# Substitutions in a minibinder against a cyanobacterial L,D-TPase domain

The target is an L,D-TPase catalytic domain-containing protein from Cyanophyceae.

Target sequence: MSTKRIKISLGSNAKGTLECVGFEEFSCLGKKDAPYKTDVTVKGEVGVDKFSTRRSSEFQVDLNWVIVMDGNKGYWIHEGDVGRRSSAGCINLIAEDAKKVYGWVDGRTRITITAPWL

Starting binder sequence: METKEEVLDKLIKKINEVAKDSDEETSEELKMYARKIAKAKEEFIKKKGGVKEIEKALNEYLAALMYADISHDDTKELAKLAKLAVKVIKQ

Here is the predicted structure of the unmutated complex.
């Protein structure tokens, strides 16, 4: 059984692509100079926590289509504005893309992040 | 224990400090929020505005912080101060 894999490639402006390998690739937004862990391992049936809606207590907002990246403390993949200059660290996808990624991921999905500052 | 005014002043001061070290676009955005919070603070202290108005200003700023082009550490500190302010003004 092939493990599902997400490859996140960020440019120097923190804009980039999120590829669900073997499925689809999406535009995304991250944060320049954020200390992302470059290889996040998702273990078994409890490795990926995902929530159709989750409240960010840090910013006091409800976020949609949330995927918690094990090992990237406090950074999520979620629905957001990808046209801004930066996020606060989370990887933003537009609503329709975030929903597709949310539906595709499972608890064994591995996530790799590349960026010029990593 | 810090007063409501002291907590708000600390937040406003920190926003302006971060703005000073930021690029022009980020600096103007941060200064705009600092001014909005300061105006709401003055109205709240002088009993011309209620808790809801200053809470709204603080929550709008918190939401904007999700997209601020500032350092990771500054984001965390500013968010912490803003959340404390929201908590304190509601006491």
């Amino acid at each position: 059984m092939s493990t599902k894999r997400i490859k996140i490639s960020l440019g120097s402006n923190a804009k980039g692509t999120l590829e669900c390998v073997g499925f689809e690739e999406f535009s995304c937004l991250g944060k320049k100079d954020a200390p992302y862990k470059t290889d996040v391992t998702v273990k078994g049936e409890v490795g990926v926590d995902k929530f159709s809606t989750r409240r960010s207590s840090e910013f006091q907002v409800d976020l949609n289509w949330v995927i918690v990246m094990d090992g990237n403390k406090g950074y999520w993949i979620h629905e957001g504005d990808v046209g801004r200059r930066s996020s606060a660290g989370c990887i933003n996808l537009i609503a329709e893309d975030a929903k597709k990624v949310y539906g595709w991921v499972d608890g064994r999905t591995r996530i790799t992040i590349t960026a010029p500052w990593l | 224990m810090e007063t409501k005014e002291e907590v708000l002043d600390k937040l406003i001061k920190k926003i302006n400090e971060v703005a000073k070290d930021s690029d022009e676009e980020t600096s103007e955005e941060l200064k705009m929020y600092a001014r909005k919070i300061a105006k709401a603070k003055e109205e709240f202290i002088k009993k011309k505005g209620g808790v809801k108005e200053i809470e709204k200003a603080l929550n709008e700023y918190l939401a904007a912080l999700m997209y601020a082009d500032i350092s990771h550490d500054d984001t965390k500190e500013l968010a912490k101060l803003a959340k404390l302010a929201v908590k304190v003004i509601k006491q």

All structures and binding outcomes here are computational predictions, and none has been measured.

## Helix 3 and its neighbors

The E25S/Y67W/I70V mutant is predicted to bind about as well as the template, the best design so far and at this point the starting sequence. Binder Ser25 trades a salt bridge with target Arg85 for a hydrogen bond. Trp67 still lies against target Asp81 and Arg84 and adds contact with Gly80, but lacks the tyrosine's hydrogen bonds to Asn92 and the Asp81 backbone. Val70 keeps the backbone hydrogen bond to target Lys31. Gains and losses may cancel, and the template is unchanged.

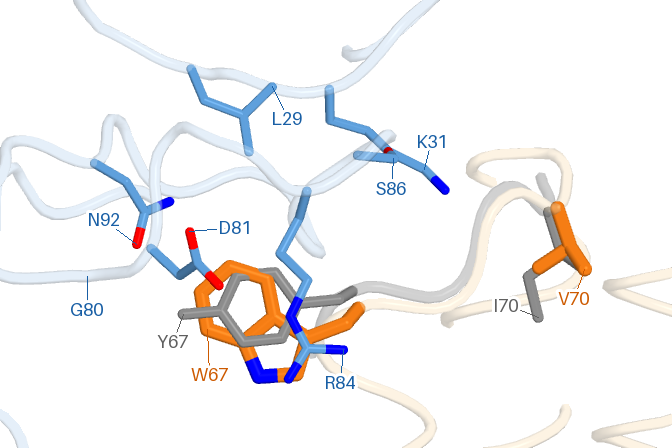
Y67W and I70V near target Lys31, Asp81, Arg84 and Asn92, with old side chains gray, new ones orange and target residues blue. These views use one predicted model apiece and draw its polar contacts as dashes; some don't hold up in repeat predictions, and the text doesn't count them.

L62Y is predicted to harm binding. In the template, Leu62 of helix 3 packs against target Phe59 and Gln60, whereas the mutant has no reliable bound position. The larger, more rigid tyrosine probably fits this spot poorly, and leucine stays.

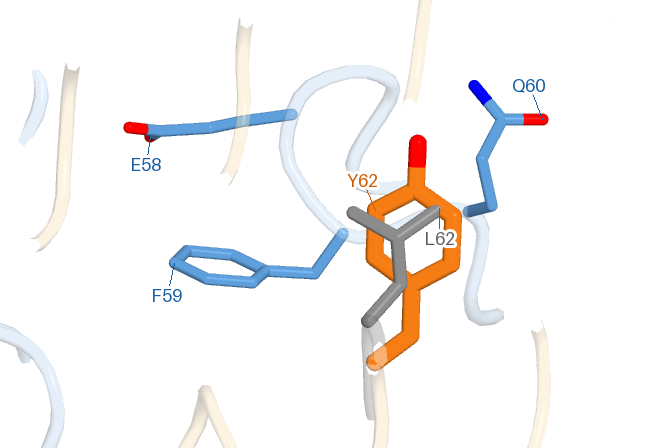
L62Y beside target Glu58, Phe59 and Gln60.

The T26H/L62Y/A63W/K76Y mutant is expected to bind far more weakly than the template. It cannot be docked with confidence. Besides repeating L62Y, it removes Thr26, which hydrogen-bonds to target Arg85, and Lys76, which pairs with target Glu58. Tryptophan may also crowd target Phe59 and Val61, which binder Ala63 only grazes.

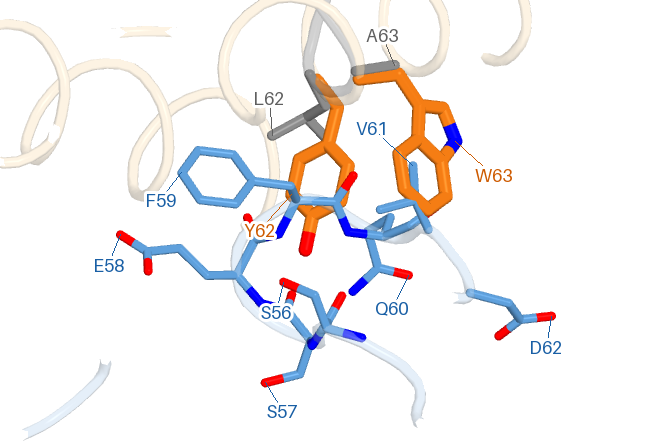
L62Y and A63W, laid onto the template's pose, near target Phe59, Gln60 and Val61.

With L62Y/A68S/T75D/A79P, the modelled association deteriorates sharply. No dependable complex emerges. Binder Leu62 and Thr75 both rest on target Phe59, so their replacements bring bulk and charge to a nonpolar contact. Proline may also distort helix 4. The effect of Ser68, in a loop that only brushes the target, cannot be separated.

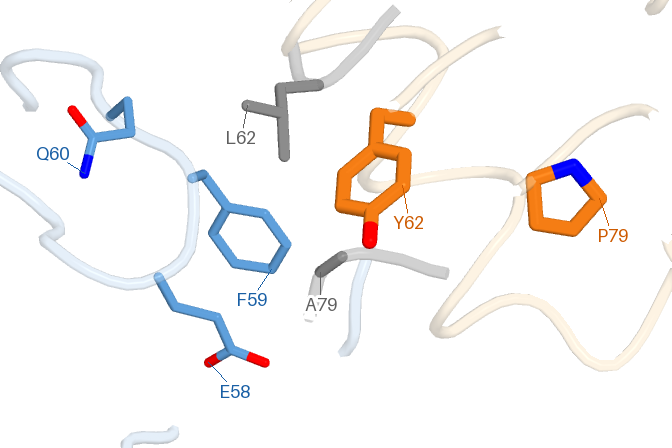
L62Y and A79P near target Glu58, Phe59 and Gln60.

## The loop between helices 3 and 4 and the surrounding contacts

Of the template and E25D/M66F/A68R/K83R, the template is by far the better predicted binder. The mutant's placement is uncertain. The binder's flexible Met66 lies against target Phe59, Val61 and Leu63, where a rigid ring may not fit. Arg68 brings positive charge toward target Lys31, and Asp25 shortens a side chain that reaches target Arg85. No single cause is isolated.

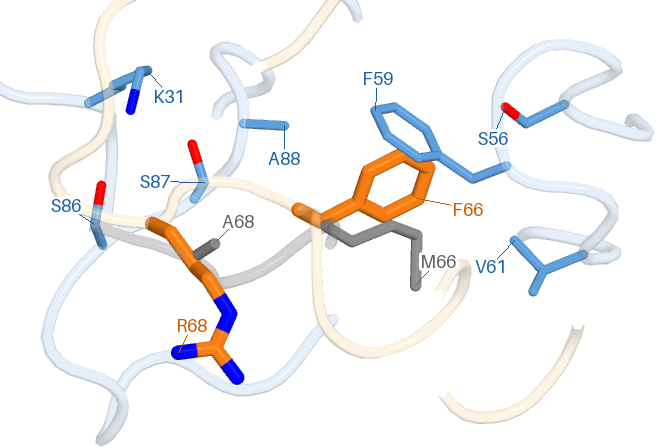
M66F and A68R, laid onto the template's pose, near target Lys31, Phe59, Val61 and Ala88.

Predicted binding for A63K/D69L/A79F is far below that of the template, and the model settles on no clear arrangement. Leu69 cannot form the aspartate's salt bridge with target Arg85. Lys63 and Phe79 replace small alanines at the edge of target Phe59, so crowding is also plausible.

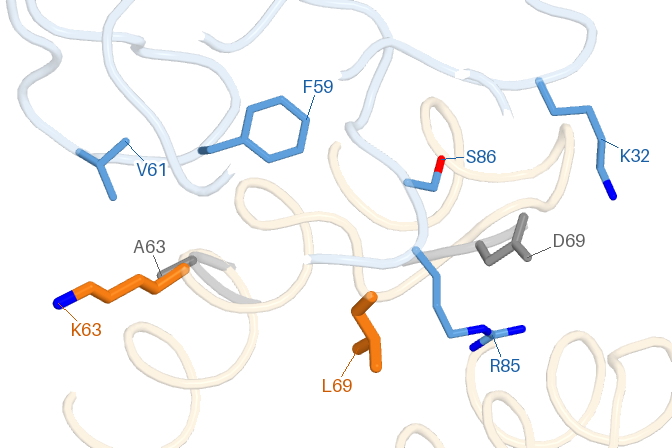
D69L and A63K, laid onto the template's pose, near target Phe59, Val61, Arg85 and Ser86.

E25R/T26I/L65M/I70A is expected to be very harmful to binding. With no trustworthy complex, the reasons are inferred from the template. In helix 2, Arg25 would face target Arg85 with a like charge, and Ile26 has no hydroxyl to bond with it. The mutant also alters binder Leu65, which contacts target Phe59, and trims Ile70, whose backbone bonds to target Lys31.

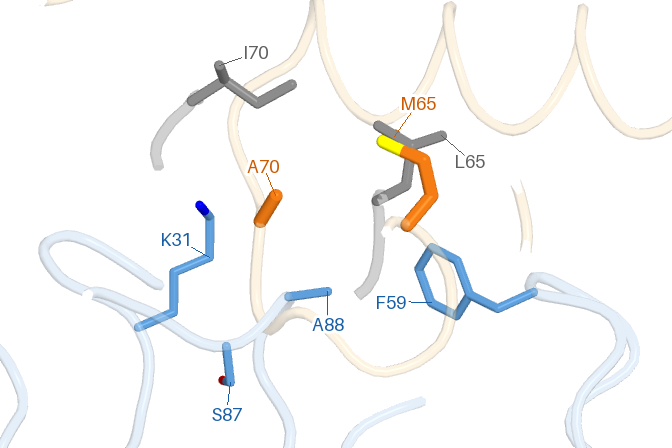
I70A and L65M, laid onto the template's pose, near target Lys31, Phe59 and Ala88.

The I54L/D69P/K83R mutant is predicted to bind more strongly than the template. Binder Lys83 only packs against target Ser57 and Glu58, whereas Arg83 hydrogen-bonds to the Glu58 backbone. Pro69 gives up the salt bridge with target Arg85 but still rests against it, and may stiffen the loop. Binder Thr75 and the backbone of Ala68 gain hydrogen bonds to target Lys31, while Leu54 makes no lasting contact. The credit cannot be divided, and all three substitutions enter the template.

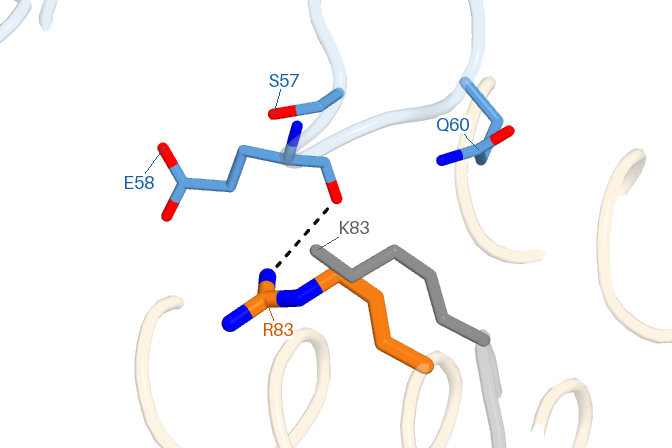
K83R beside target Ser57, Glu58 and Gln60.

With L62I/M66K/I70D/T75M, the predicted association falls off steeply. The binder has no well-defined position on the target. Lys66 would put a charge against the nonpolar target residues Phe59, Val61 and Leu63, and Met75 cannot reproduce the threonine's hydrogen bond to target Lys31. Ile62 reshapes another Phe59 contact, and Asp70 adds a charge to the loop.

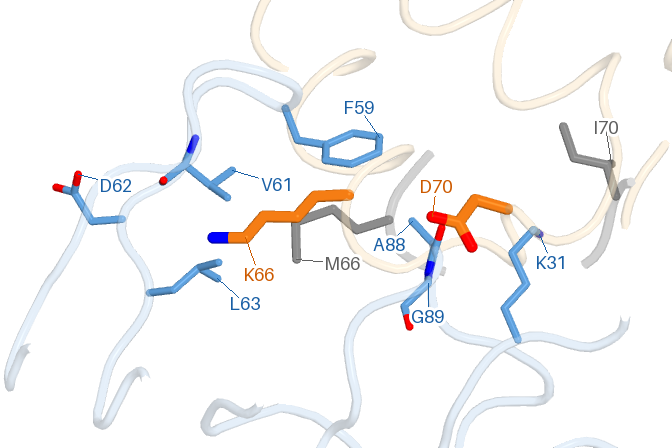
M66K and I70D, laid onto the template's pose, near target Lys31, Phe59, Val61 and Leu63.

Between M66Q/A68K/P69F/A79V and the template, the predictions strongly favor the template. Binder Gln66 keeps the backbone hydrogen bond to target Ala88 and the contact with Phe59, but loses Val61 and Leu63. Lys68 loses its position's backbone bond to target Lys31 and sits close to the like charge of Arg84. Phe69 still contacts target Arg85, and Val79 adds contact with Glu58, but binder Thr26 and Arg83 lose their hydrogen bonds. Reduced nonpolar packing and charge repulsion probably both contribute.

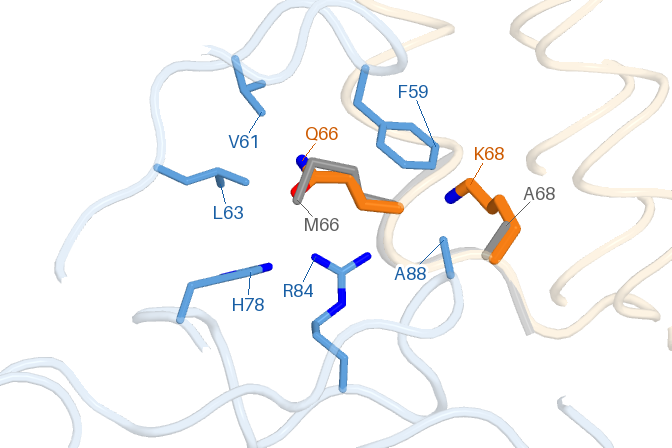
M66Q and A68K near target Phe59, Val61, Leu63, Arg84 and Ala88.

## The face of helix 3

Computed binding for L62M/M66F/Y67S is much poorer than for the template, with no convincing docked structure. Two of the binder's contacts with target Phe59 change shape at once. Serine is also probably too short to replace Tyr67, which lies against target Asp81 and Arg84 and bonds to the Asp81 backbone.

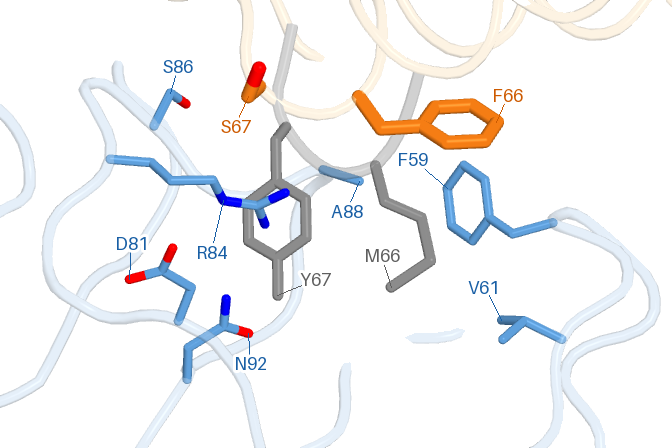
M66F and Y67S near target Phe59, Val61, Asp81 and Arg84.

E55D is predicted to be inconsequential for binding. Neither side chain at this helix 3 position makes a persistent contact with the target, and the charge is conserved. The template is retained.

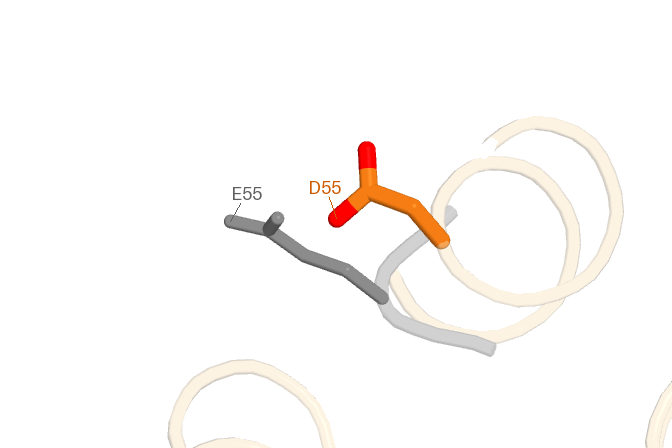
E55D, with no target residue near enough to be drawn.

The E25W/M66T/T75Q/A79M mutant is expected to bind much more weakly than the template. Its binding mode is unresolved. Trp25 removes a salt bridge with target Arg85, and the short Thr66 is unlikely to span the surface that methionine covers. Gln75 and Met79 lengthen two helix 4 side chains that already touch target Phe59.

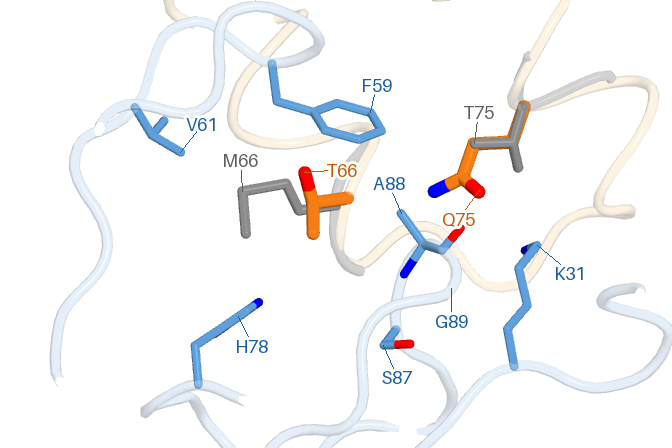
M66T and T75Q, laid onto the template's pose, near target Lys31, Phe59, Val61 and Ala88.

With E55D/N59H/Y61F/A63V, the modelled association improves. Binder Asn59 only grazes target Gln60, whereas His59 hydrogen-bonds to it. Binder Asp55, Phe61 and Val63 have no consistent target contacts in this model, and Lys76 loses its salt bridge with target Glu58. E55D alone is predicted to be neutral, and the histidine bond is a plausible source of the gain, although it is not tested separately. All four substitutions are carried forward.

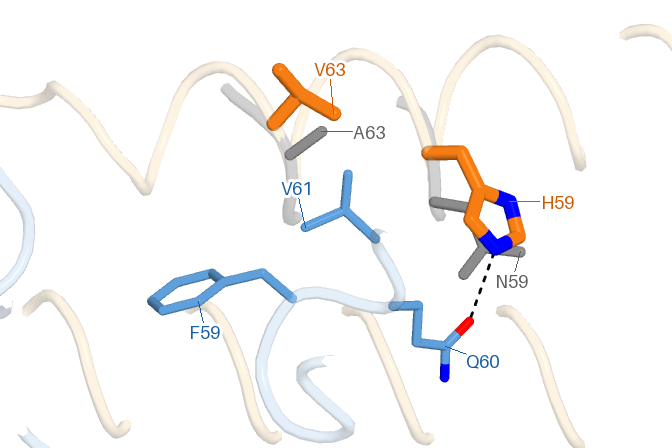
N59H and A63V beside target Phe59, Gln60 and Val61.

## The Arg85 region and the approach to helix 4

Of the template and D23M, the template is the much stronger predicted binder. Asp23, in a binder loop, forms a salt bridge with target Arg85, while methionine finds no stable partner. Because this is the only substitution, the result suggests that the charge pair is important.

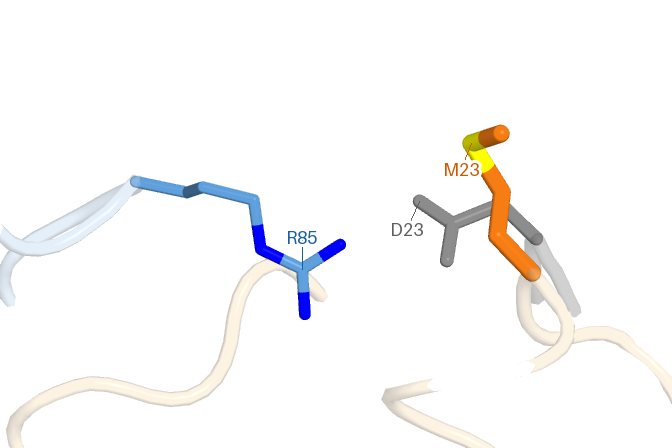
D23M beside target Arg85.

Predicted binding for A68V is about equal to that of the template. Binder Ala68 only skims target Lys31, Ser86 and Ser87, and valine likewise skims the first two. The added bulk apparently gains nothing, and alanine stays.

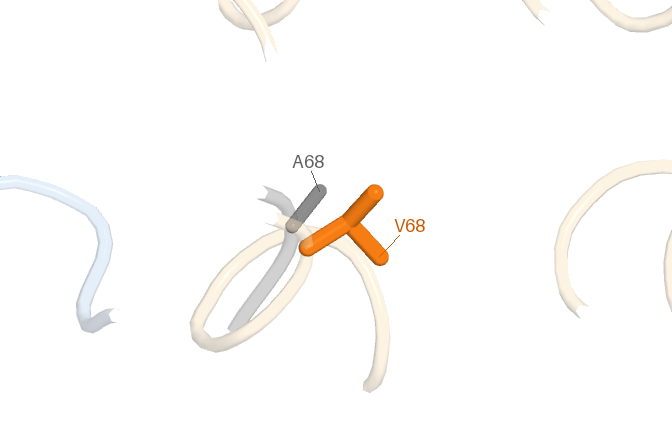
A68V, with no target residue near enough to be drawn.

E25A/L65F/P69F is computed to be severely detrimental to binding, and yields no credible complex. Ala25 can neither pair with target Arg85 nor offer a substitute hydrogen bond, as serine does in the first mutant. Phe65 may crowd target Phe59, and Phe69 removes any loop rigidity that proline provides.

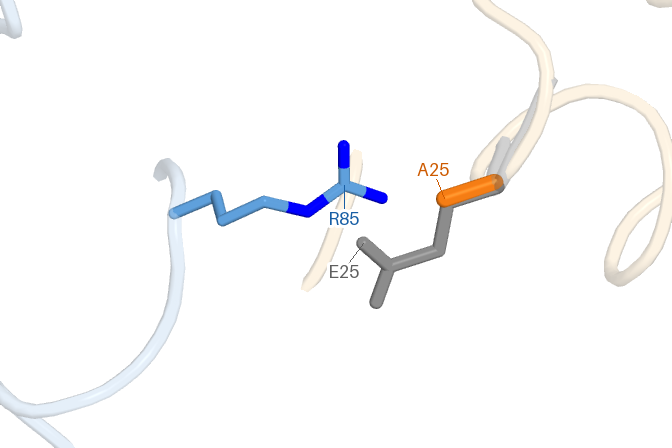
E25A, laid onto the template's pose, beside target Arg85.

The H72G mutant is predicted to bind more strongly than the template, and is adopted. Binder His72, early in helix 4, packs against and hydrogen-bonds to target Tyr75, whereas glycine only brushes target Lys31. The contacts do not explain the gain, though glycine may ease backbone strain near the loop.

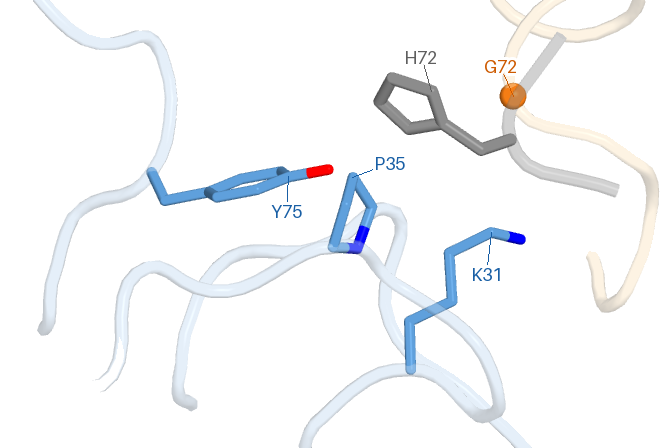
H72G near target Lys31, Pro35 and Tyr75.

## The complete interface

The best design carries I54L/E55D/N59H/Y61F/A63V/D69P/H72G/K83R. It is predicted to bind far better than the starting design, with a confidently modelled interface.

Final binder sequence: METKEEVLDKLIKKINEVAKDSDEETSEELKMYARKIAKAKEEFIKKKGGVKELDKALHEFLVALMYAPISGDDTKELAKLARLAVKVIKQ

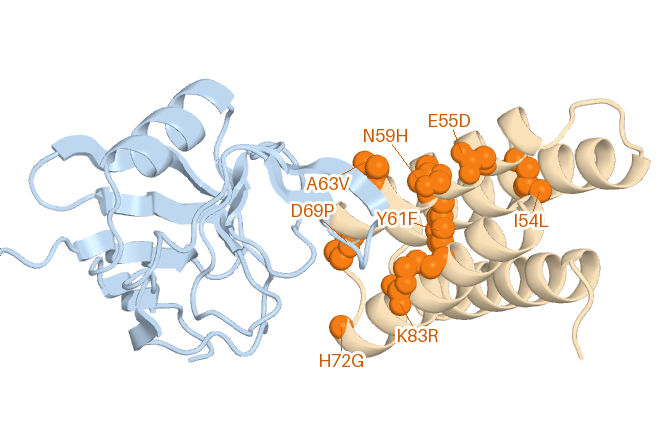
The final complex, with the target pale blue, the binder pale orange and side chains that differ from the start as orange spheres.

The predictions favor a closely fitted, largely nonpolar surface against target Phe59 and Val61. Binder Leu62, Leu65, Met66 and Thr75 cover Phe59, and Val63 touches Val61 in the final model. Tyrosine at position 62 is predicted to be unfavorable on its own. Every mutant that replaces Met66 fares much worse in the predictions, although each carries other substitutions.

At target Arg85, the predictions favor acidic and hydrogen-bonding partners: binder Asp23, Glu25 and Thr26. The evidence is most direct for Asp23, while serine at position 25 is tolerated in one combination and the salt bridge from position 69 is dispensable in another.

Around these two centers, the favored design has hydrogen bonds from binder His59 to target Gln60 and from Arg83 to the Glu58 backbone, with an aromatic residue at position 67 against target Asp81 and Arg84. The binder's backbone at positions 66 and 70 bonds to target Ala88 and Lys31. Pro69, a small residue at position 68 and Gly72 complete the turn into helix 4.

The predictions argue against removing Asp23 and, less directly, against bulky or charged replacements around target Phe59 and positive charge near target Arg84 and Arg85.